# A minibinder against a PqqA binding protein, substitution by substitution

The starting design is a helical minibinder of 78 residues that lays its first and third helices against a PqqA binding protein from Alphaproteobacteria. All structures here are predicted, and effects on binding are computed from them rather than measured.

Target sequence: MRCALVPARRALLCLCVAGHDPAGRLRAGNRRVTTESAVPAFRRGAKFRFDAVRDAWVLLAPEKLFMPDEIAVEILKLIDGTRSIDAIVDDLAARFEAPRDMIATDVVAALEDLATRGTLTLAEPS

Starting design: SPPEMLINYIEELLDDMRRRAPDKHREFMDRAREVRRLLRRGEERAFREEYRQFLEDFRDFFREYRRRYPGDFDAAND

The two are predicted to dock like this:
């Protein structure tokens, strides 16, 4: 069994994930996909914290530990349960001085991956 | 600085791609060095032009790389 602890940091945040073509297969049925209006929030049992022993930020979940990379840490720091993906993308695009569409694609992909791994939810506002 | 963080991140990704794409690795590492030089010297206009071009070209390259080698950036393969 391959360990979820093996550097998920590179699997979590790839700035060009939106460029990978599987998005068509994942959305082939015209399924609803995560929109920027969604609001990420950490699930109960998940904890994003600085680990002084490792000198690194970690995302703890039941029976799993994730080591987000430096960029993913910046995304996770903006998750407060009230801020939409749209606001997160705007903040990061301005700070990184990067094309918004590039940031948006990576943020959505990273958050969708983390949600699939059971660490956070992506709730649409009503 | 956030641009330098992003450049560092891209350089880490490039290092993982060196075996399969040595020419692109060399090209992008050279471009990353130039972008960082422009940033640190305060050449704002030149930095923004080179940085944006660097990011867009890397995005296109990385998309193609992942299409060709889909397992390389799965958690199970690292």
């Amino acid at each position: 069994m391959r360990c979820a602890l093996v550097p998920a940091r590179r699997a979590l945040l790839c700035l060009c994930v939106a460029g990978h073509d599987p998005a068509g297969r994942l959305r082939a049925g015209n399924r609803r996909v995560t929109t920027e209006s969604a609001v990420p929030a950490f699930r109960r049992g998940a904890k994003f914290r600085f680990d002084a022993v490792r000198d690194a930020w970690v995302l703890l979940a039941p029976e799993k530990l994730f080591m987000p990379d430096e960029i993913a840490v910046e995304i996770l720091k903006l998750i407060d349960g009230t801020r939409s993906i749209d606001a997160i993308v705007d903040d990061l695009a301005a700070r990184f001085e990067a094309p918004r569409d590039m940031i948006a694609t990576d943020v959505v992909a990273a958050l969708e991956d983390l949600a699939t791994r059971g660490t956070l939810t992506l709730a649409e506002p009503s | 600085s956030p641009p330098e963080m992003l450049i560092n991140y891209i350089e880490e990704l490039l290092d993982d791609m060196r075996r399969r794409a040595p020419d692109k690795h060399r090209e992008f590492m050279d471009r990353a060095r130039e972008v960082r030089r422009l940033l640190r010297r305060g050449e704002e206009r030149a930095f923004r032009e080179e940085y944006r071009q660097f990011l867009e070209d890397f995005r296109d390259f990385f998309r193609e790389y992942r299409r060709r080698y889909p397992g390389d950036f799965d958690a199970a393969n690292d």

On binder helix 1, P2 rests against target R95 and F96, P3 against E97, and L6 against F96. Binder M5 lies along E70 and E74 of a target helix. Binder Y9 sits among target L13, C14, D69 and I71, hydrogen bonding to the backbone of L13 and C14.

On binder helix 3, Y51 hydrogen bonds to the backbone of target F96 and leans on E97. Binder R52 meets target P99, and binder L55 covers A98 and M102. Binder R59 also touches M102 and forms a salt bridge with target D101. At the end of the binder's tail, D78 reaches target P7.

Each variant is built on the best design so far, called the template, and compared with it.

## P2->I + R59->Y

Where P2->I + R59->Y is made, the binder's predicted affinity drops. In the template, binder P2 lies against target R95 and F96, while binder R59 pairs with D101 and touches M102. The variant cannot be placed reliably on the target, so its contacts are unknown.

Tyrosine lacks the charge needed for the salt bridge, and isoleucine replaces a compact ring with a branched side chain. Either could be responsible. The starting design remains the template.

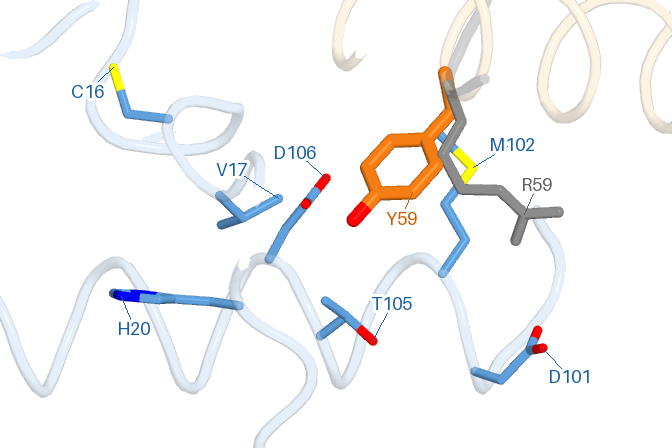
Binder R59->Y, with the old side chain in gray, the new one in orange, and target C16, V17, H20, D101, M102, T105 and D106 in blue. The close-ups each come from a single predicted structure, whose polar contacts are dashed; the description keeps to bonds found in a majority of the models.

## E56->V

Versus the template, E56->V is predicted to bind far better. This helix 3 position only grazes target P99 with either side chain, although the binder shifts on the target.

Direct contacts do not explain so large a gain. One inference is that glutamate is poorly suited to a stretch of target containing nonpolar P99 and M102 and acidic D101, and that removing its charge lets the helix settle more favorably. V56 is carried forward.

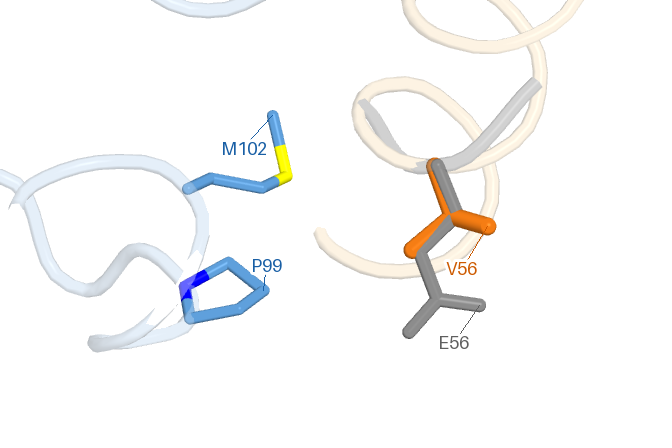
Binder E56->V beside target P99 and M102.

## D72->M

Assuming the binder acquires D72->M, the complex is expected to be more stable. D72, in the binder's tail, brushes target R10, whereas M72 has no lasting contact with the target.

No new contact accounts for the improvement, which may come indirectly from a less acidic tail. M72 joins V56 in the template.

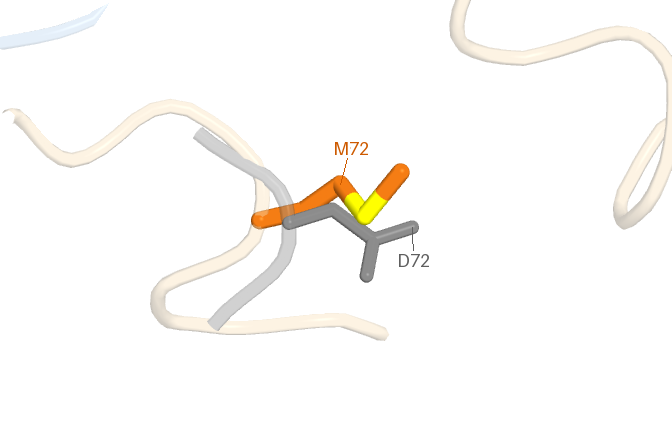
Binder D72->M, with no target residue near enough to be drawn.

## P2->S

Benchmarked against the template, the P2->S variant ranks far lower for predicted binding. Binder P2 sits against target R95 and F96, but with serine the complex has no dependable arrangement.

Proline offers a nonpolar ring to the aromatic F96 and restrains the backbone at the start of helix 1. Small, polar serine does neither, which may explain the loss. The template keeps P2.

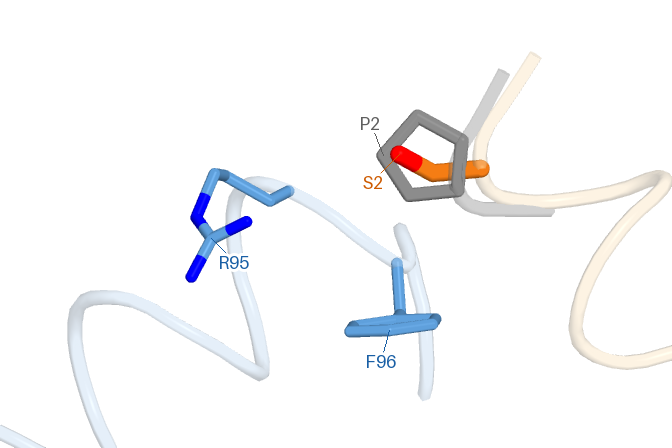
Binder P2->S near target R95 and F96, with the variant laid onto the earlier design's pose.

## M5->I

Applied to this binder, M5->I is predicted to be strongly detrimental to binding. By now binder M5 lies against target E70, I71 and F96. Isoleucine reaches the same residues, but the pose changes.

Since the partners are unchanged, the cause may be shape. Methionine is slender and flexible, while isoleucine branches next to the backbone and may not fit this space without moving the helix. M5 stays.

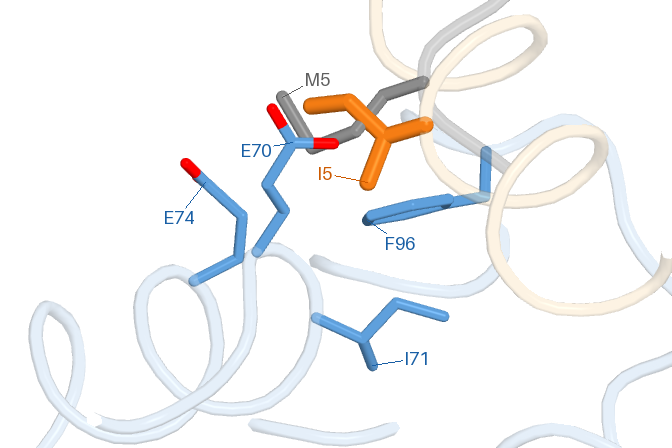
Binder M5->I among target E70, I71, E74 and F96.

## D78->Q

Against the target, the D78->Q form is computed to perform on a par with the template. The binder's last residue makes only glancing contact with target V6 as aspartate, and holds no steady contact as glutamine. Its side-chain charge appears to contribute little, and the template keeps D78.

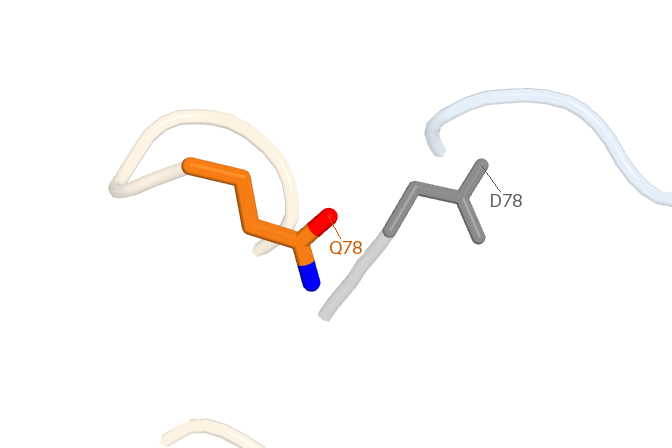
Binder D78->Q, with the old binder laid onto the new pose and no target residue close enough to be drawn.

## R48->H + F73->Y

Where R48->H + F73->Y is made, predicted affinity is preserved. On binder helix 3, R48 has no consistent partner, whereas H48 hydrogen bonds to target E97. In the tail, binder F73 skims target R10, and Y73 skims A8 and R9 instead.

The added hydrogen bond brings no net gain, perhaps because it competes with water, though the substitutions could also offset each other. Neither is kept.

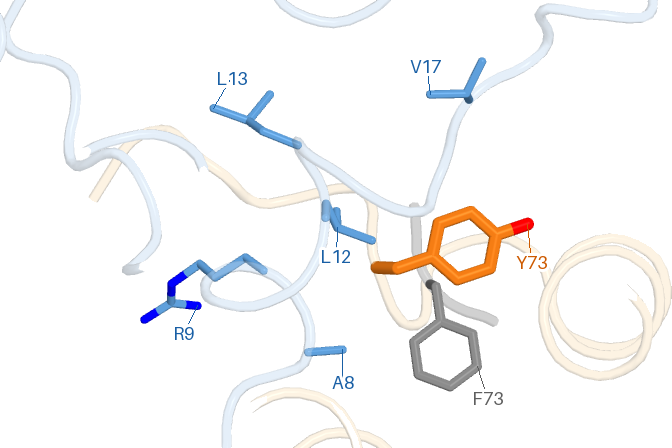
Binder F73->Y with target A8, R9, L12, L13 and V17.

## A76->E

Versus the template, A76->E is predicted to bind equally well. Binder A76 has no settled contact, while E76 forms a salt bridge with target R2 in a shifted pose.

An ion pair made from a loop to the very start of the target chain may cost as much in lost mobility and hydration as it returns. A76 remains.

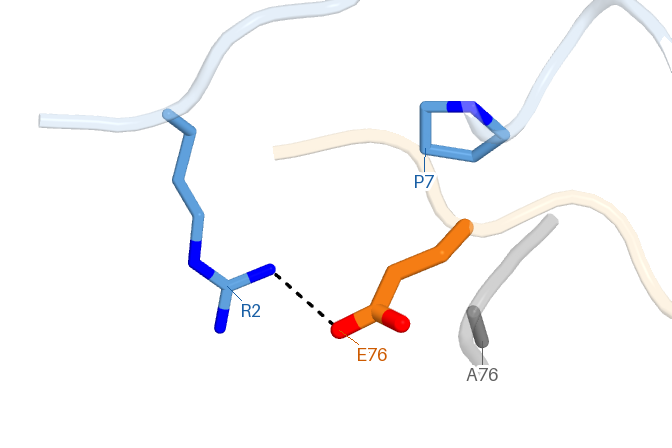
Binder A76->E with target R2 and P7.

## P3->D

Assuming the binder acquires P3->D, the complex is expected to be far less stable. Binder P3 nestles against target F96 and E97, and the aspartate variant yields no trustworthy placement.

A plausible reading is that aspartate both removes a nonpolar surface from F96 and brings a negative charge next to the acidic E97. The template retains P3.

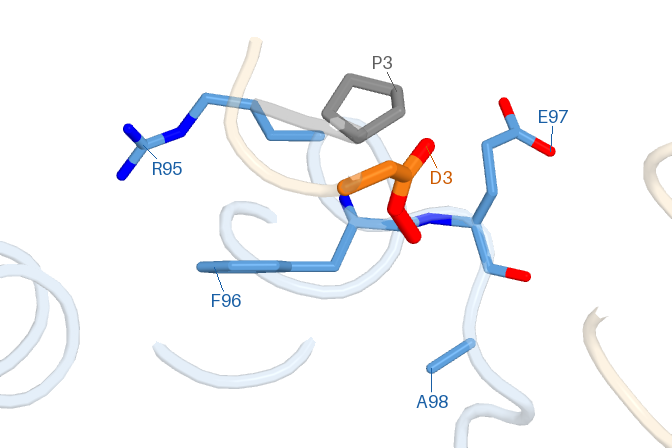
Binder P3->D beside target R95, F96, E97 and A98.

## P2->N

Benchmarked against the template, the P2->N variant ranks far lower for computed binding. Binder P2 fits closely against target R95 and F96, whereas asparagine scarcely reaches them and the binder moves.

Asparagine and serine are both polar, and each is very costly on its own. This suggests that the spot favors nonpolar contact with the ring of F96 and the hydrocarbon part of R95. P2 stays.

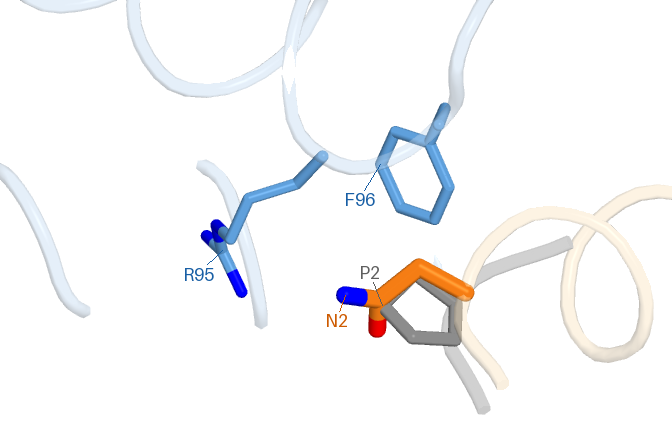
Binder P2->N next to target R95 and F96.

## F73->N

Applied to this binder, F73->N is predicted to be neutral for binding. The faint contact between binder F73 and target R10 disappears, and asparagine finds no regular partner.

Losing an aromatic ring without penalty suggests that this tail position carries little of the interface, in keeping with the earlier variant containing Y73. The template is unchanged.

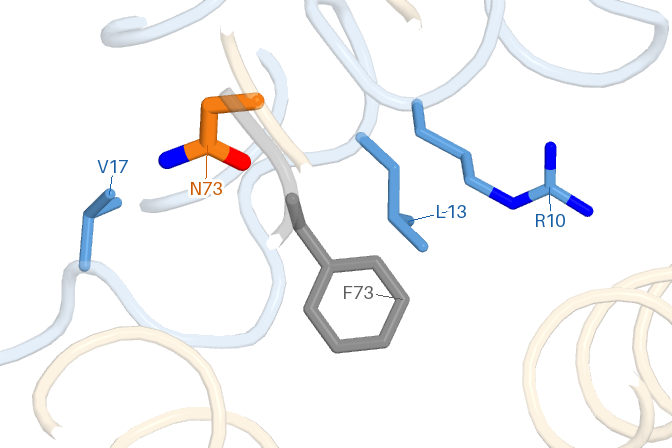
Binder F73->N with target R10, L13 and V17.

## P2->A + F62->I

Against the target, the P2->A + F62->I form is modelled as performing on a par with the template. Binder A2 keeps proline's contacts with target R95 and F96. On helix 3, binder F62 touches target V17, while I62 touches C14. The pose shifts, and binder R59 gains contact with target L15.

Alanine's methyl group may supply enough nonpolar surface to stand in for proline, although compensation from I62 cannot be excluded. Neither substitution is carried forward.

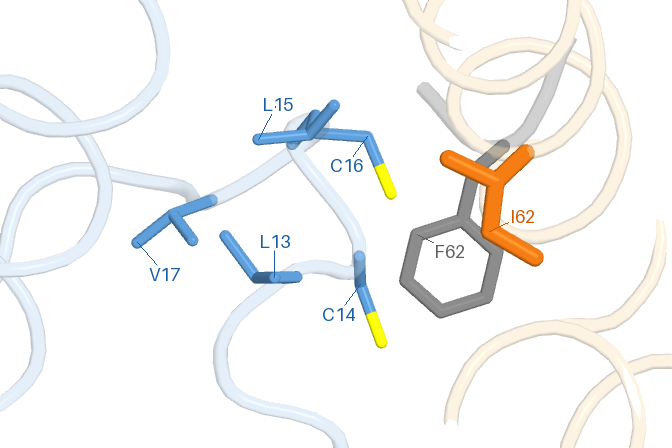
Binder F62->I alongside target L13, C14, L15, C16 and V17.

## A76->D

Where A76->D is made, predicted affinity holds steady. Alanine has no persistent contact, and aspartate only brushes target R117. Elsewhere, binder R66 comes to rest on target G19.

Both acidic residues tried at position 76 approach a target arginine without benefit, so charge pairing from this part of the tail seems to add little. The template keeps A76.

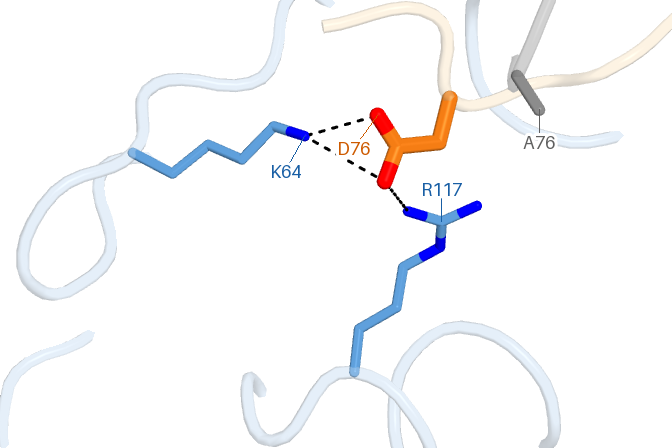
Binder A76->D with target K64 and R117, the old binder laid onto the new pose.

## E12->G + V56->Y

Versus the template, E12->G + V56->Y is predicted to bind better. On helix 1, binder E12 holds its negative charge close to target E70, while G12 has no charge and lightly touches target R10. On helix 3, binder V56 only grazes target P99, whereas Y56 spreads over P99, D101 and M102 and hydrogen bonds to D101. The pose also shifts.

Glycine probably relieves a repulsion, though it generally costs some helix stability. Tyrosine suits its mixed patch, with a ring for the nonpolar residues and a hydroxyl that can donate a hydrogen bond. Neither substitution is tested alone, so the gain belongs to the pair, and both enter the template.

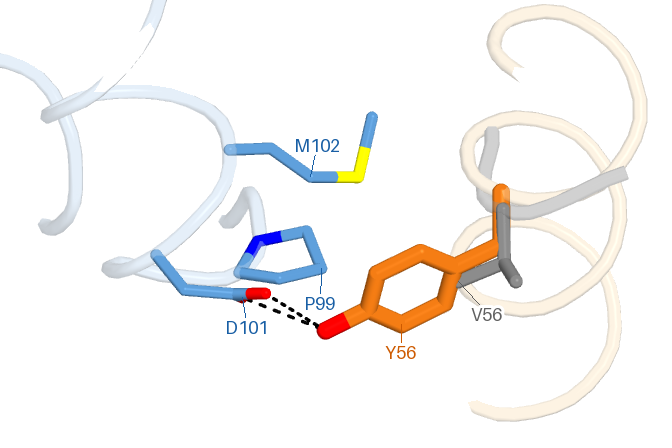
Binder V56->Y with target P99, D101 and M102.

## R63->N

Assuming the binder acquires R63->N, the complex is expected to be as stable as before. On helix 3, binder R63 makes marginal contact with target C14 and C16. In a shifted pose, N63 is just as loosely placed by C16 and A18. Neither arginine's length nor its charge appears important here, and the template stays as it is.

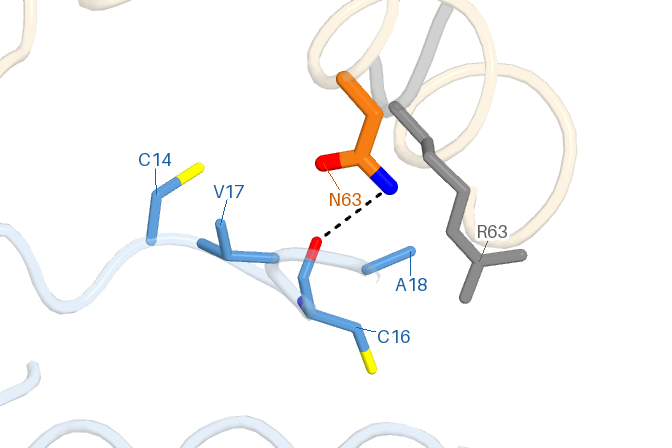
Binder R63->N near target C14, C16, V17 and A18.

## P2->M + R63->W

Benchmarked against the template, the P2->M + R63->W variant ranks about equally for predicted binding. Binder M2 retains the contacts with target R95 and F96 and extends to E74. Binder W63 trades arginine's light touch on target C14 and C16 for packing against H20, and the binder repositions.

The extra contacts bring no net advantage. Like alanine, methionine seems an acceptable nonpolar residue at position 2, though it too is seen only with a second substitution. The pair is not adopted.

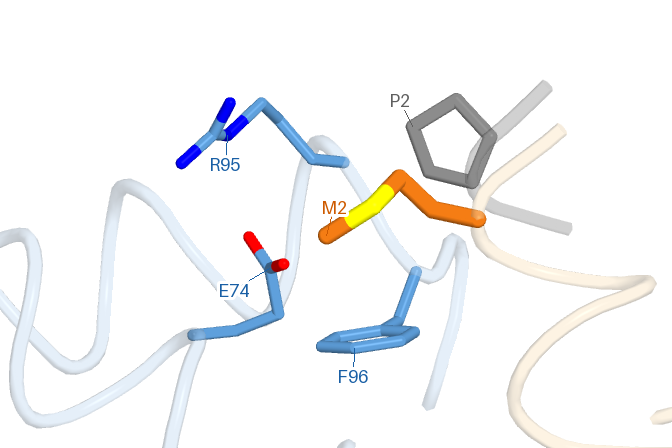
Binder P2->M with target E74, R95 and F96.

## The final design: E12->G + E56->Y + D72->M

The best design of the series is: SPPEMLINYIEGLLDDMRRRAPDKHREFMDRAREVRRLLRRGEERAFREEYRQFLYDFRDFFREYRRRYPGMFDAAND

It ranks far above the starting design for predicted binding, and its interface is modelled with confidence. Position 56 reaches tyrosine by way of valine.

Some unchanged residues have different partners in the final pose. Binder Y9 now hydrogen bonds to target D69 and lies against E70 and I71. Binder R59 touches target L13 and M102, without its original salt bridge. Along the target's N-terminal loop, binder I10 meets target L12, binder L13 meets target R10, binder F58 meets target L13, and binder N77 meets target P7.

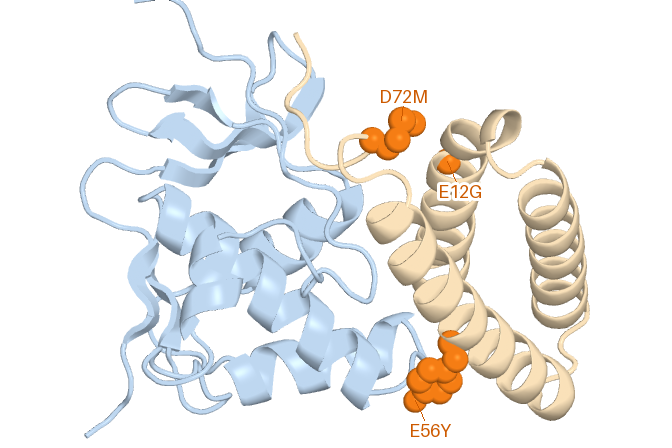
The whole final complex, with the target in pale blue, the binder in pale orange, and side chains that differ from the start as orange spheres.

## What this target wants from a binder

The predictions favor a closely fitted nonpolar cluster around target F96, supplied by binder P2, P3, M5 and L6. Proline suits position 2, where alanine and methionine are tolerated in paired variants. Nonpolar character may not be enough, since the pair containing I2 ranks lower. The substitutions most clearly to avoid are serine or asparagine at 2, aspartate at 3, and isoleucine in place of the flexible methionine at 5.

Across target F96 to M102, the models place binder Y51, R52, L55, Y56 and R59. They favor an uncharged residue at 56: valine is far better than glutamate, and tyrosine improves on valine when accompanied by G12. More broadly, they suggest keeping acidic side chains away from target E70, E97 and D101. Binder Y9 and Y51 combine packing with hydrogen bonds in both the starting and final models, although no variant tests them.

The predictions are largely indifferent to the substitutions tried at binder positions 48, 62, 63, 73, 76 and 78, even when a hydrogen bond or salt bridge appears. In the tail they favor methionine over aspartate at 72, for reasons the contacts do not reveal. Overall, they favor preserving the fit around target F96 and presenting an uncharged side chain from position 56 to the patch around target P99.